# Self-Study: A Nanobody Against an RNA Polymerase Subunit

The target is a DNA-directed RNA polymerase subunit from Eumetazoa, and the binder is a nanobody. Residues are numbered sequentially along each chain as shown, not by an antibody numbering scheme.

Target sequence: MFYHISLEHEILLHPRYFGPNLLNTVKQKLFTEVEGTCTGKYGFVIAVTTIDNIGAGVIQPGRGFVLYPVKYKAIVFRPFKGEVVDAVVTQVNKVGLFTEIGPMSCFISRHFISYVVFFENSNPPCYKTVDEDIVIQQDDEIRLKIVGTRVDKNDIFAIGSLMDDYLGLVS

Starting design, the first template: EVQLVESGGGVVQPGGSLRLSCVASRITLSRRAMAWYRQTPGNQRDWLATIFPRGNTEYADSVKGRFTVSRDNAKNTVYLQMNSLRPEDTALYYCRDFYRGYWGQGTLVTVSS

Predicted starting complex, target first:
Amino acid sequence: MFYHISLEHEILLHPRYFGPNLLNTVKQKLFTEVEGTCTGKYGFVIAVTTIDNIGAGVIQPGRGFVLYPVKYKAIVFRPFKGEVVDAVVTQVNKVGLFTEIGPMSCFISRHFISYVVFFENSNPPCYKTVDEDIVIQQDDEIRLKIVGTRVDKNDIFAIGSLMDDYLGLVS
Amino acid sequence: EVQLVESGGGVVQPGGSLRLSCVASRITLSRRAMAWYRQTPGNQRDWLATIFPRGNTEYADSVKGRFTVSRDNAKNTVYLQMNSLRPEDTALYYCRDFYRGYWGQGTLVTVSS
């Protein structure tokens, strides 16, 4: 789920930032460029923890920009099939539940919610049992199992299920 | 509104100990990755430690063996136990939620004679 790994990133620095604070500028630019991003290979970069190396700058053709190779470690979020996680419901409609597992989007098809719940097109829309013992709607916290992931170059999406007895509303 | 509130900071002599607390409202900490950071004047916030949803922990080399992060799910609270404190540990200490990026307001720790 979470991993502490070594990564590399190239920082392009405009000449206006050259000066006595160059090291701090490169560090700050690294944090802003990599934290919150996603790659399909490593998942979501949550937090840079250490900067291991800032390499020699390479002057780029043209306006004198300098490219710094930076080696660093970060905590990443990389979910896998079969993991049980908690999520927040962000949208409910007739096709299912749209949720967020931290930075990652996860969809739960109506067919993976439960045999005993039904979609009600109300305001707000929900999935509920006939006796209303269970009601799932926007902003609820749910426990889901990841049954699949789709990995793109710059994003990861998940498909989830509530079909086991220990899954569903957390509270 | 989600809030993280740090407490437990204060003045302590070198070699002393402090325990910081981070109490959360409007979010449940039991299945979240939570982290402690610190900041000295003129510098960026430095990552110190993380407690993950399964309870495993990771530490920056500068604090490993001296600091311990823990969680009390019943109190919805994350702790940072700081032992063998040094003058360079003087900083404003923050907790952070990694899922939505919430920050606390910080609690000041001063280590001096």

Nothing here is measured: the structures are predicted, and each verdict on binding is computed from how a structure prediction model rated the interface.

## The binder's loops around Phe2 and Asp86

Q: The template is the best design so far, at this point the starting design. Would swapping it for the p.Pro53Ala + p.Tyr99Phe variant, with one mutation in CDR2 and one in CDR3, improve the predicted binding?

A: No, it's a lateral change: the design is predicted to bind about as well, and the template stays as it is. In the template, the binder's Pro53 and Tyr99 both rest against the target's Phe2, and Tyr99 also meets Gly102. Ala53 has no lasting contact with the target. Phe99 keeps Phe2, leaves Gly102, and reaches Phe77, Val85, Asp86 and Ile101. One inference is that the new contacts at 99 offset the loss at 53, though the two mutations are not separated.

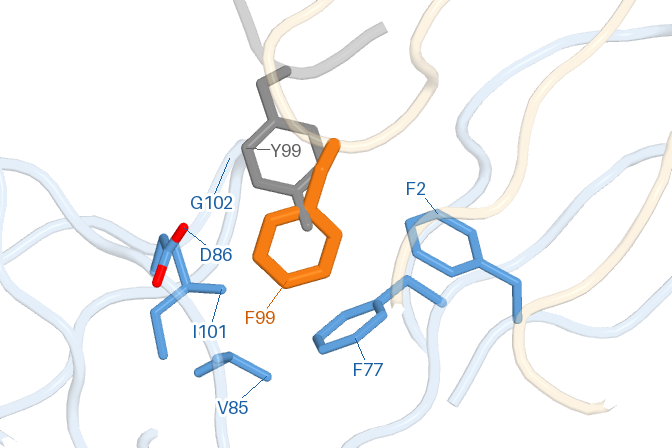
Close-up of p.Tyr99Phe, with the old side chain in gray, the new one in orange, and the target's Phe2, Phe77, Val85, Asp86, Ile101 and Gly102 in blue. Only one of the repeated predictions is pictured each time, with dashes for its possible hydrogen bonds; the discussion ignores those that don't recur across predictions.

Q: How does the p.Arg31Pro + p.Phe52Asp variant, changed in CDR1 and CDR2, compare with the template in its predicted affinity for the target?

A: It falls short of the template, which is kept; the computed ranking is plainly worse. The template's Arg31 forms a salt bridge with the target's Asp86 and a hydrogen bond to the backbone of Val84, although the like-charged Arg143 sits nearby. Its Phe52 lies against Phe2 and Ile75. For the variant, the model finds no placement it can trust, so there are no new contacts to read. The pair removes a positive charge near an acid and puts a negative one among nonpolar side chains, which may explain the drop, but the share of each mutation is unknown.

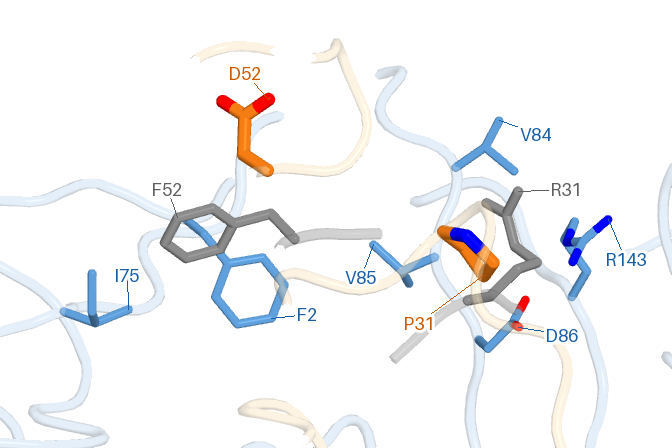
Close-up of p.Arg31Pro + p.Phe52Asp with the target's Phe2, Ile75, Val84, Val85, Asp86 and Arg143.

## The start of CDR1, near Glu141

Q: True or false: relative to the template, p.Thr28Ser in CDR1 would favor predicted binding to the target.

A: False; predicted binding would be essentially unaffected, and the template does not change. Thr28 only grazes the target's Glu141, and Ser28 has no steady contact at all. Serine keeps the hydroxyl and loses just a methyl group, so a small effect is unsurprising at so light a contact.

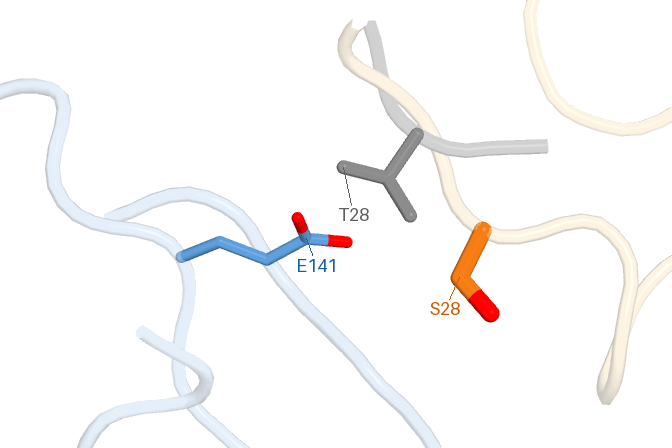
Close-up of p.Thr28Ser with the target's Glu141.

Q: Would replacing the template with the p.Thr28Asn variant, at the same CDR1 position, improve the predicted binding?

A: Yes, an improvement: the design is predicted to be better and becomes the new template, carrying Asn28. The contacts do not show why. Asn28 grazes the target's Glu141 just as lightly as Thr28 does, and no other contact changes noticeably.

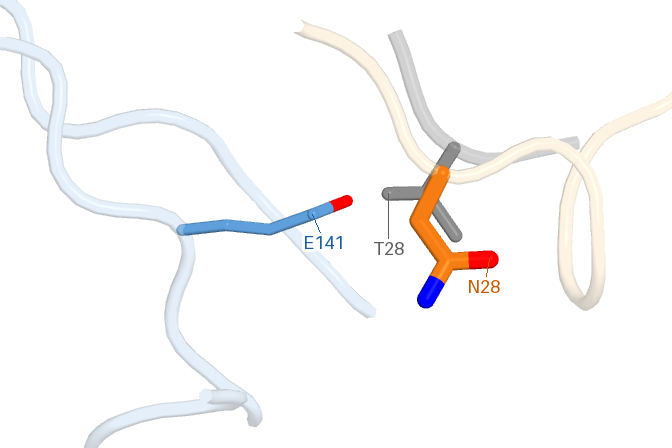
Close-up of p.Thr28Asn with the target's Glu141.

## The middle of CDR3, near Gly102 and Ile46

Q: How does the p.Arg54Asp + p.Tyr99Asn variant, changed in CDR2 and CDR3, compare with the template in predicted affinity?

A: It outperforms the template and replaces it, so Asp54 and Asn99 are carried forward with Asn28. Residue 54 has no steady contact with the target before or after. At 99, tyrosine touches the target's Phe2 and Gly102; asparagine stays against Phe2, and its backbone now hydrogen-bonds with the backbone of Gly102. Elsewhere, the binder's Trp47 gains the target's Thr50, Phe52 gains Tyr3, and Arg100 gains Val88. The smaller side chain at 99 may allow a closer fit, but the mutations came together, so neither can be given the credit.

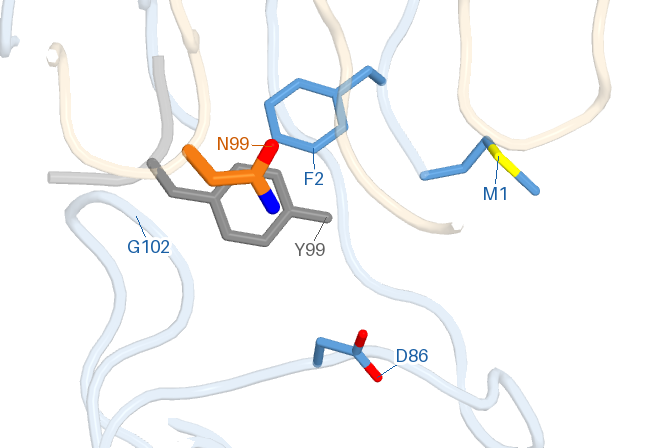
Close-up of p.Tyr99Asn with the target's Met1, Phe2, Asp86 and Gly102.

Q: True or false: relative to the template, p.Asn99Lys in CDR3 would favor predicted binding.

A: False; it is predicted to disfavor binding, and by a large margin, so Asn99 stays. The template's Asn99 sits against the target's Phe2 and pairs backbone to backbone with Gly102. With Lys99, the model no longer settles on a reliable placement. Tyrosine, phenylalanine and asparagine all give a usable model here and are all uncharged, so lysine's charge is a plausible cause.

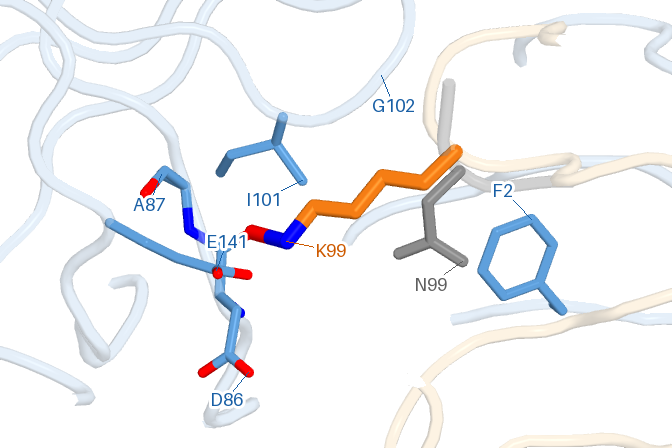
Close-up of p.Asn99Lys with the target's Phe2, Asp86, Ala87, Ile101, Gly102 and Glu141.

Q: Would swapping the template for the p.Arg96His + p.Phe98Trp variant, with both mutations in CDR3, improve the predicted binding?

A: No, a setback, and a large one by prediction; the template is unchanged. Arg96 only skims the target's Ile46 and Ala47, and His96 makes no steady contact. Phe98 lies against Ile46, Ala47 and Ile75; Trp98 keeps all three and adds Phe2. Yet the whole binder shifts, and Arg31 loses Arg143 while Trp47 loses His4 and the target's Thr50. Tryptophan's extra bulk may force that shift, but the histidine could contribute too.

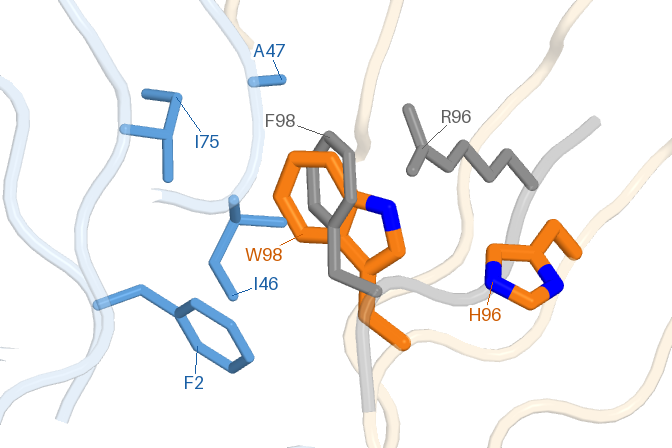
Close-up of p.Arg96His + p.Phe98Trp with the target's Phe2, Ile46, Ala47 and Ile75.

## CDR2, near Phe2 and His4

Q: How does the p.Phe52Ile variant, changed in CDR2, compare with the template in predicted affinity?

A: It falls short of the template, which keeps Phe52; the computed loss is plain. Phe52 spreads over the target's Phe2, Tyr3 and Ile75, whereas Ile52 merely brushes Phe2. The binder's Thr50 picks up Ile75, apparently without making up the difference. Isoleucine is also nonpolar, so the likelier shortfall is its smaller size and missing aromatic ring.

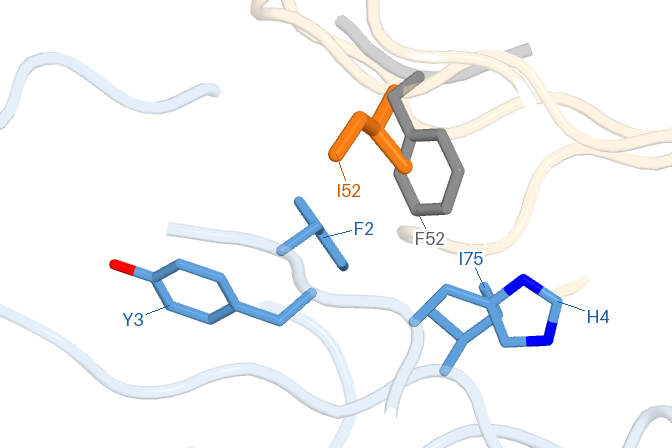
Close-up of p.Phe52Ile with the target's Phe2, Tyr3, His4 and Ile75.

Q: True or false: relative to the template, p.Glu58Asp in CDR2 would favor predicted binding.

A: True; the design is predicted to be better and becomes the template, adding Asp58 to Asn28, Asp54 and Asn99. Glu58 lies against the target's His4, while the shorter Asp58 forms a hydrogen bond with it. A polar partner suits histidine, which may help. Still, Glu58 makes the same hydrogen bond in the starting design, so this contact may not be the whole explanation.

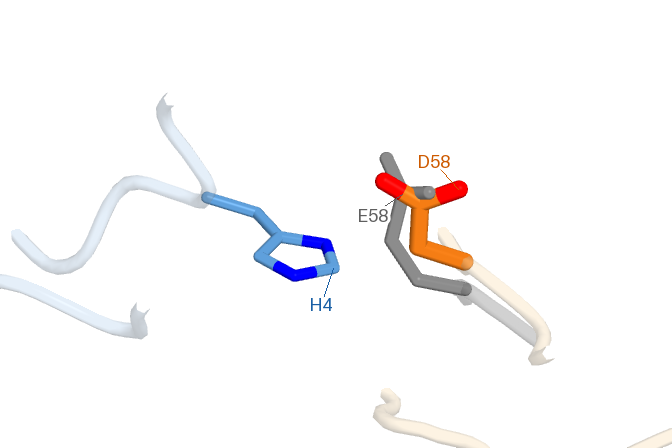
Close-up of p.Glu58Asp with the target's His4.

## CDR1 and its neighbors, near Asp86 and Glu141

Q: Would exchanging the template for the p.Ala33Val + p.Asn99Tyr variant, changed in CDR1 and CDR3, improve the predicted binding?

A: No, a setback: the prediction is plainly worse, and the template holds. Residue 33 rests on the target's Phe2 as either alanine or valine. Tyr99 keeps Phe2 and adds Asp86 and Ile101, but the backbone hydrogen bond with Gly102 disappears. Arg32 also loses its salt bridge with Asp86, Phe52 loses Ile75, and Tyr102 loses its hydrogen bond to Glu141. The added bulk may disturb these neighbors, though the design cannot say which mutation matters more.

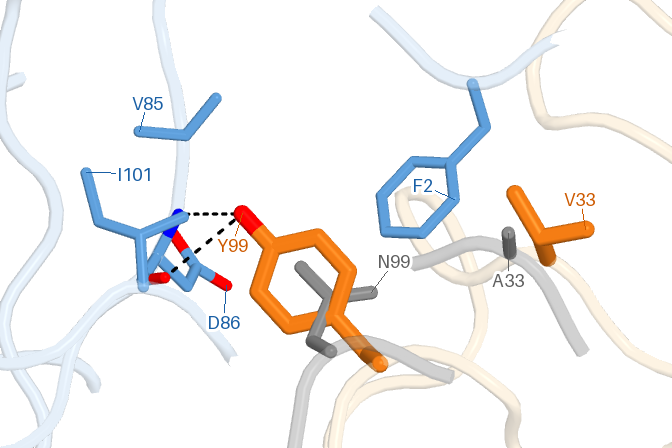
Close-up of p.Ala33Val + p.Asn99Tyr with the target's Phe2, Val85, Asp86 and Ile101.

Q: How does the p.Arg32Tyr variant, changed in CDR1, compare with the template in predicted affinity?

A: It falls short, with a plainly worse computed ranking, and Arg32 is retained. Arg32 forms salt bridges with two target acids, Asp86 and Glu141. Tyr32 manages only a hydrogen bond to Asp86, and the nearby Ile27 loses its contact with Glu141. Tyrosine has no positive charge to offer this acidic pair, which probably accounts for the loss.

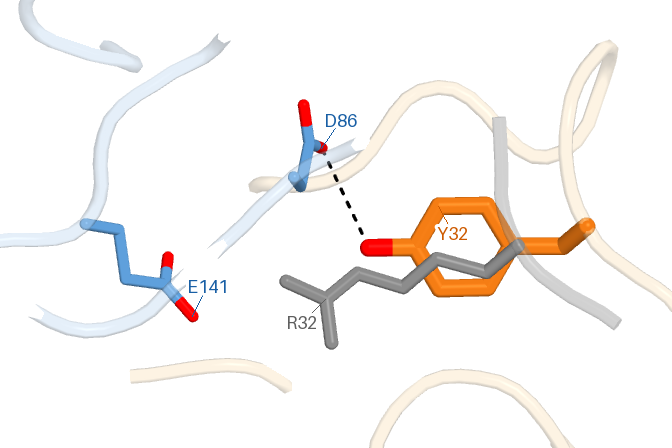
Close-up of p.Arg32Tyr with the target's Asp86 and Glu141.

Q: True or false: relative to the template, p.Ile27Val + p.Asp58Lys, in CDR1 and CDR2, would favor predicted binding.

A: False; it is predicted to disfavor binding strongly, and the template stands. Ile27 sits against the target's Glu141, which Val27 scarcely reaches. Asp58 hydrogen-bonds with His4, while Lys58 only lies alongside it. Pro53 gains Phe2, but Arg32 loses its salt bridge with Asp86, Phe52 loses Tyr3, and Tyr102 loses its hydrogen bond to Glu141. A smaller side chain at 27 and a reversed charge at 58 could each contribute, and nothing here separates them.

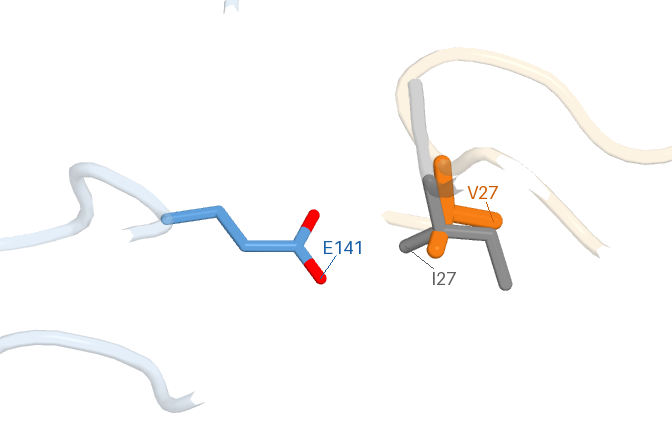
Close-up of p.Ile27Val with the target's Glu141.

## CDR2 and CDR3 across the target's strands

Q: Would swapping the template for the p.Phe52Arg variant, changed in CDR2, improve the predicted binding?

A: No, a setback; the computed ranking is plainly worse and Phe52 remains. Its broad contact with the target's Phe2, Tyr3 and Ile75 shrinks to a faint touch on Phe2, Tyr3 and His4. Pro53 gains Phe2, which does not appear to compensate. A charged side chain is a poor match for this largely nonpolar surface.

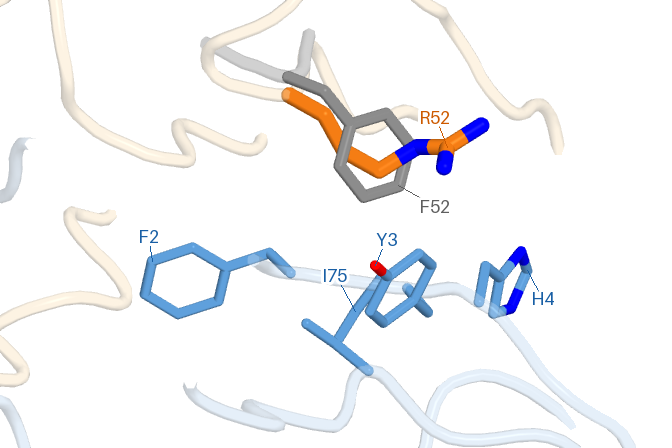
Close-up of p.Phe52Arg with the target's Phe2, Tyr3, His4 and Ile75.

Q: How does the p.Phe98Leu + p.Tyr102Arg variant, with both mutations in CDR3, compare with the template in predicted affinity?

A: It matches the template closely, so the template is not replaced. Phe98 touches the target's Phe2, Ile46, Ala47 and Ile75, but Leu98 keeps only Ile75. Tyr102 hydrogen-bonds with Glu141, while Arg102 just skims it. Phe52 loses Tyr3, and Pro53 gains Phe2. On balance contacts are lost, so they do not explain why the prediction holds steady.

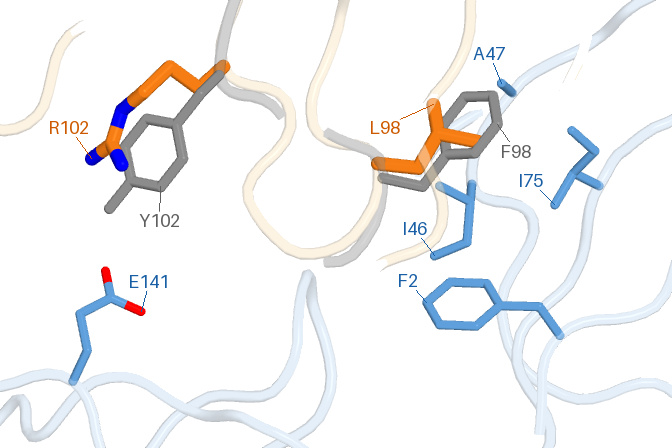
Close-up of p.Phe98Leu + p.Tyr102Arg with the target's Phe2, Ile46, Ala47, Ile75 and Glu141.

Q: True or false: relative to the template, p.Arg96Glu in CDR3 would favor predicted binding.

A: False; it is predicted to disfavor binding by a wide margin, and Arg96 stays. Arg96 only skims the target's Ile46 and Ala47, and with Glu96 the model offers no dependable placement. Reversing the charge is the obvious chemical change, but such a light contact does not show how it does the damage.

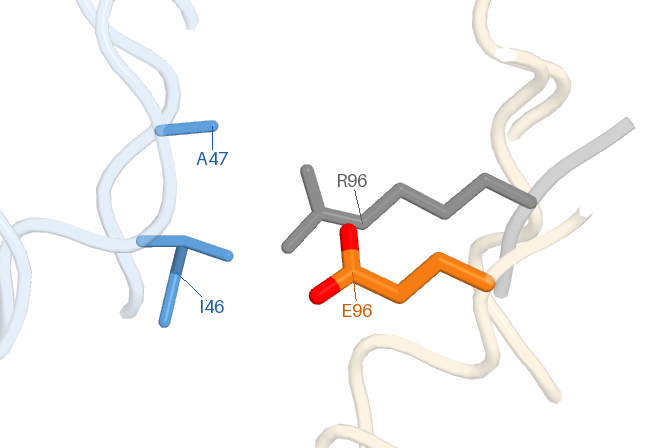
Close-up of p.Arg96Glu with the target's Ile46 and Ala47.

## The whole interface

The best design overall is the template that gains p.Glu58Asp. It differs from the starting design by p.Thr28Asn + p.Arg54Asp + p.Glu58Asp + p.Tyr99Asn, and it is predicted to bind far better than that design.

Final design: EVQLVESGGGVVQPGGSLRLSCVASRINLSRRAMAWYRQTPGNQRDWLATIFPDGNTDYADSVKGRFTVSRDNAKNTVYLQMNSLRPEDTALYYCRDFNRGYWGQGTLVTVSS

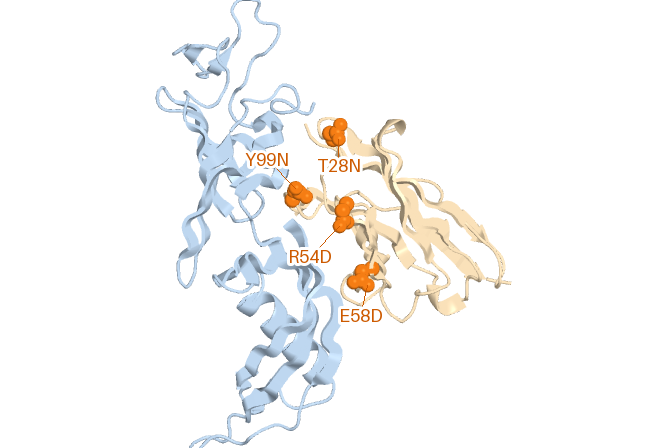
The whole final complex, with the target in pale blue, the binder in pale orange, and the side chains that differ from the start as orange spheres.

## What this target wants from a binder

The predictions favor a large aromatic side chain at binder position 52, against the target's Phe2, Tyr3 and Ile75. Isoleucine and arginine each do worse there on their own, and aspartate does worse alongside a second mutation. They also favor arginine at 32, where its positive charge faces Asp86 and Glu141.

At 58, a short acid beside His4 is favored over a longer one; lysine appears only in a much weaker pair. At 99, asparagine is the best residue seen, though it arrived together with Asp54. Lysine at 99 is best avoided, and a return to tyrosine does worse in company with Val33. Asn28 is favored for reasons the contacts do not reveal.

Arg96 is worth keeping despite its light touch, since glutamate there is strongly disfavored. Position 98 is less settled: phenylalanine makes broad nonpolar contacts, leucine holds level when paired with Arg102, and tryptophan appears only in a much weaker pair. The roles of Ile27, Arg31, Ala33, Pro53 and Tyr102 also remain open, because each changes only together with another residue.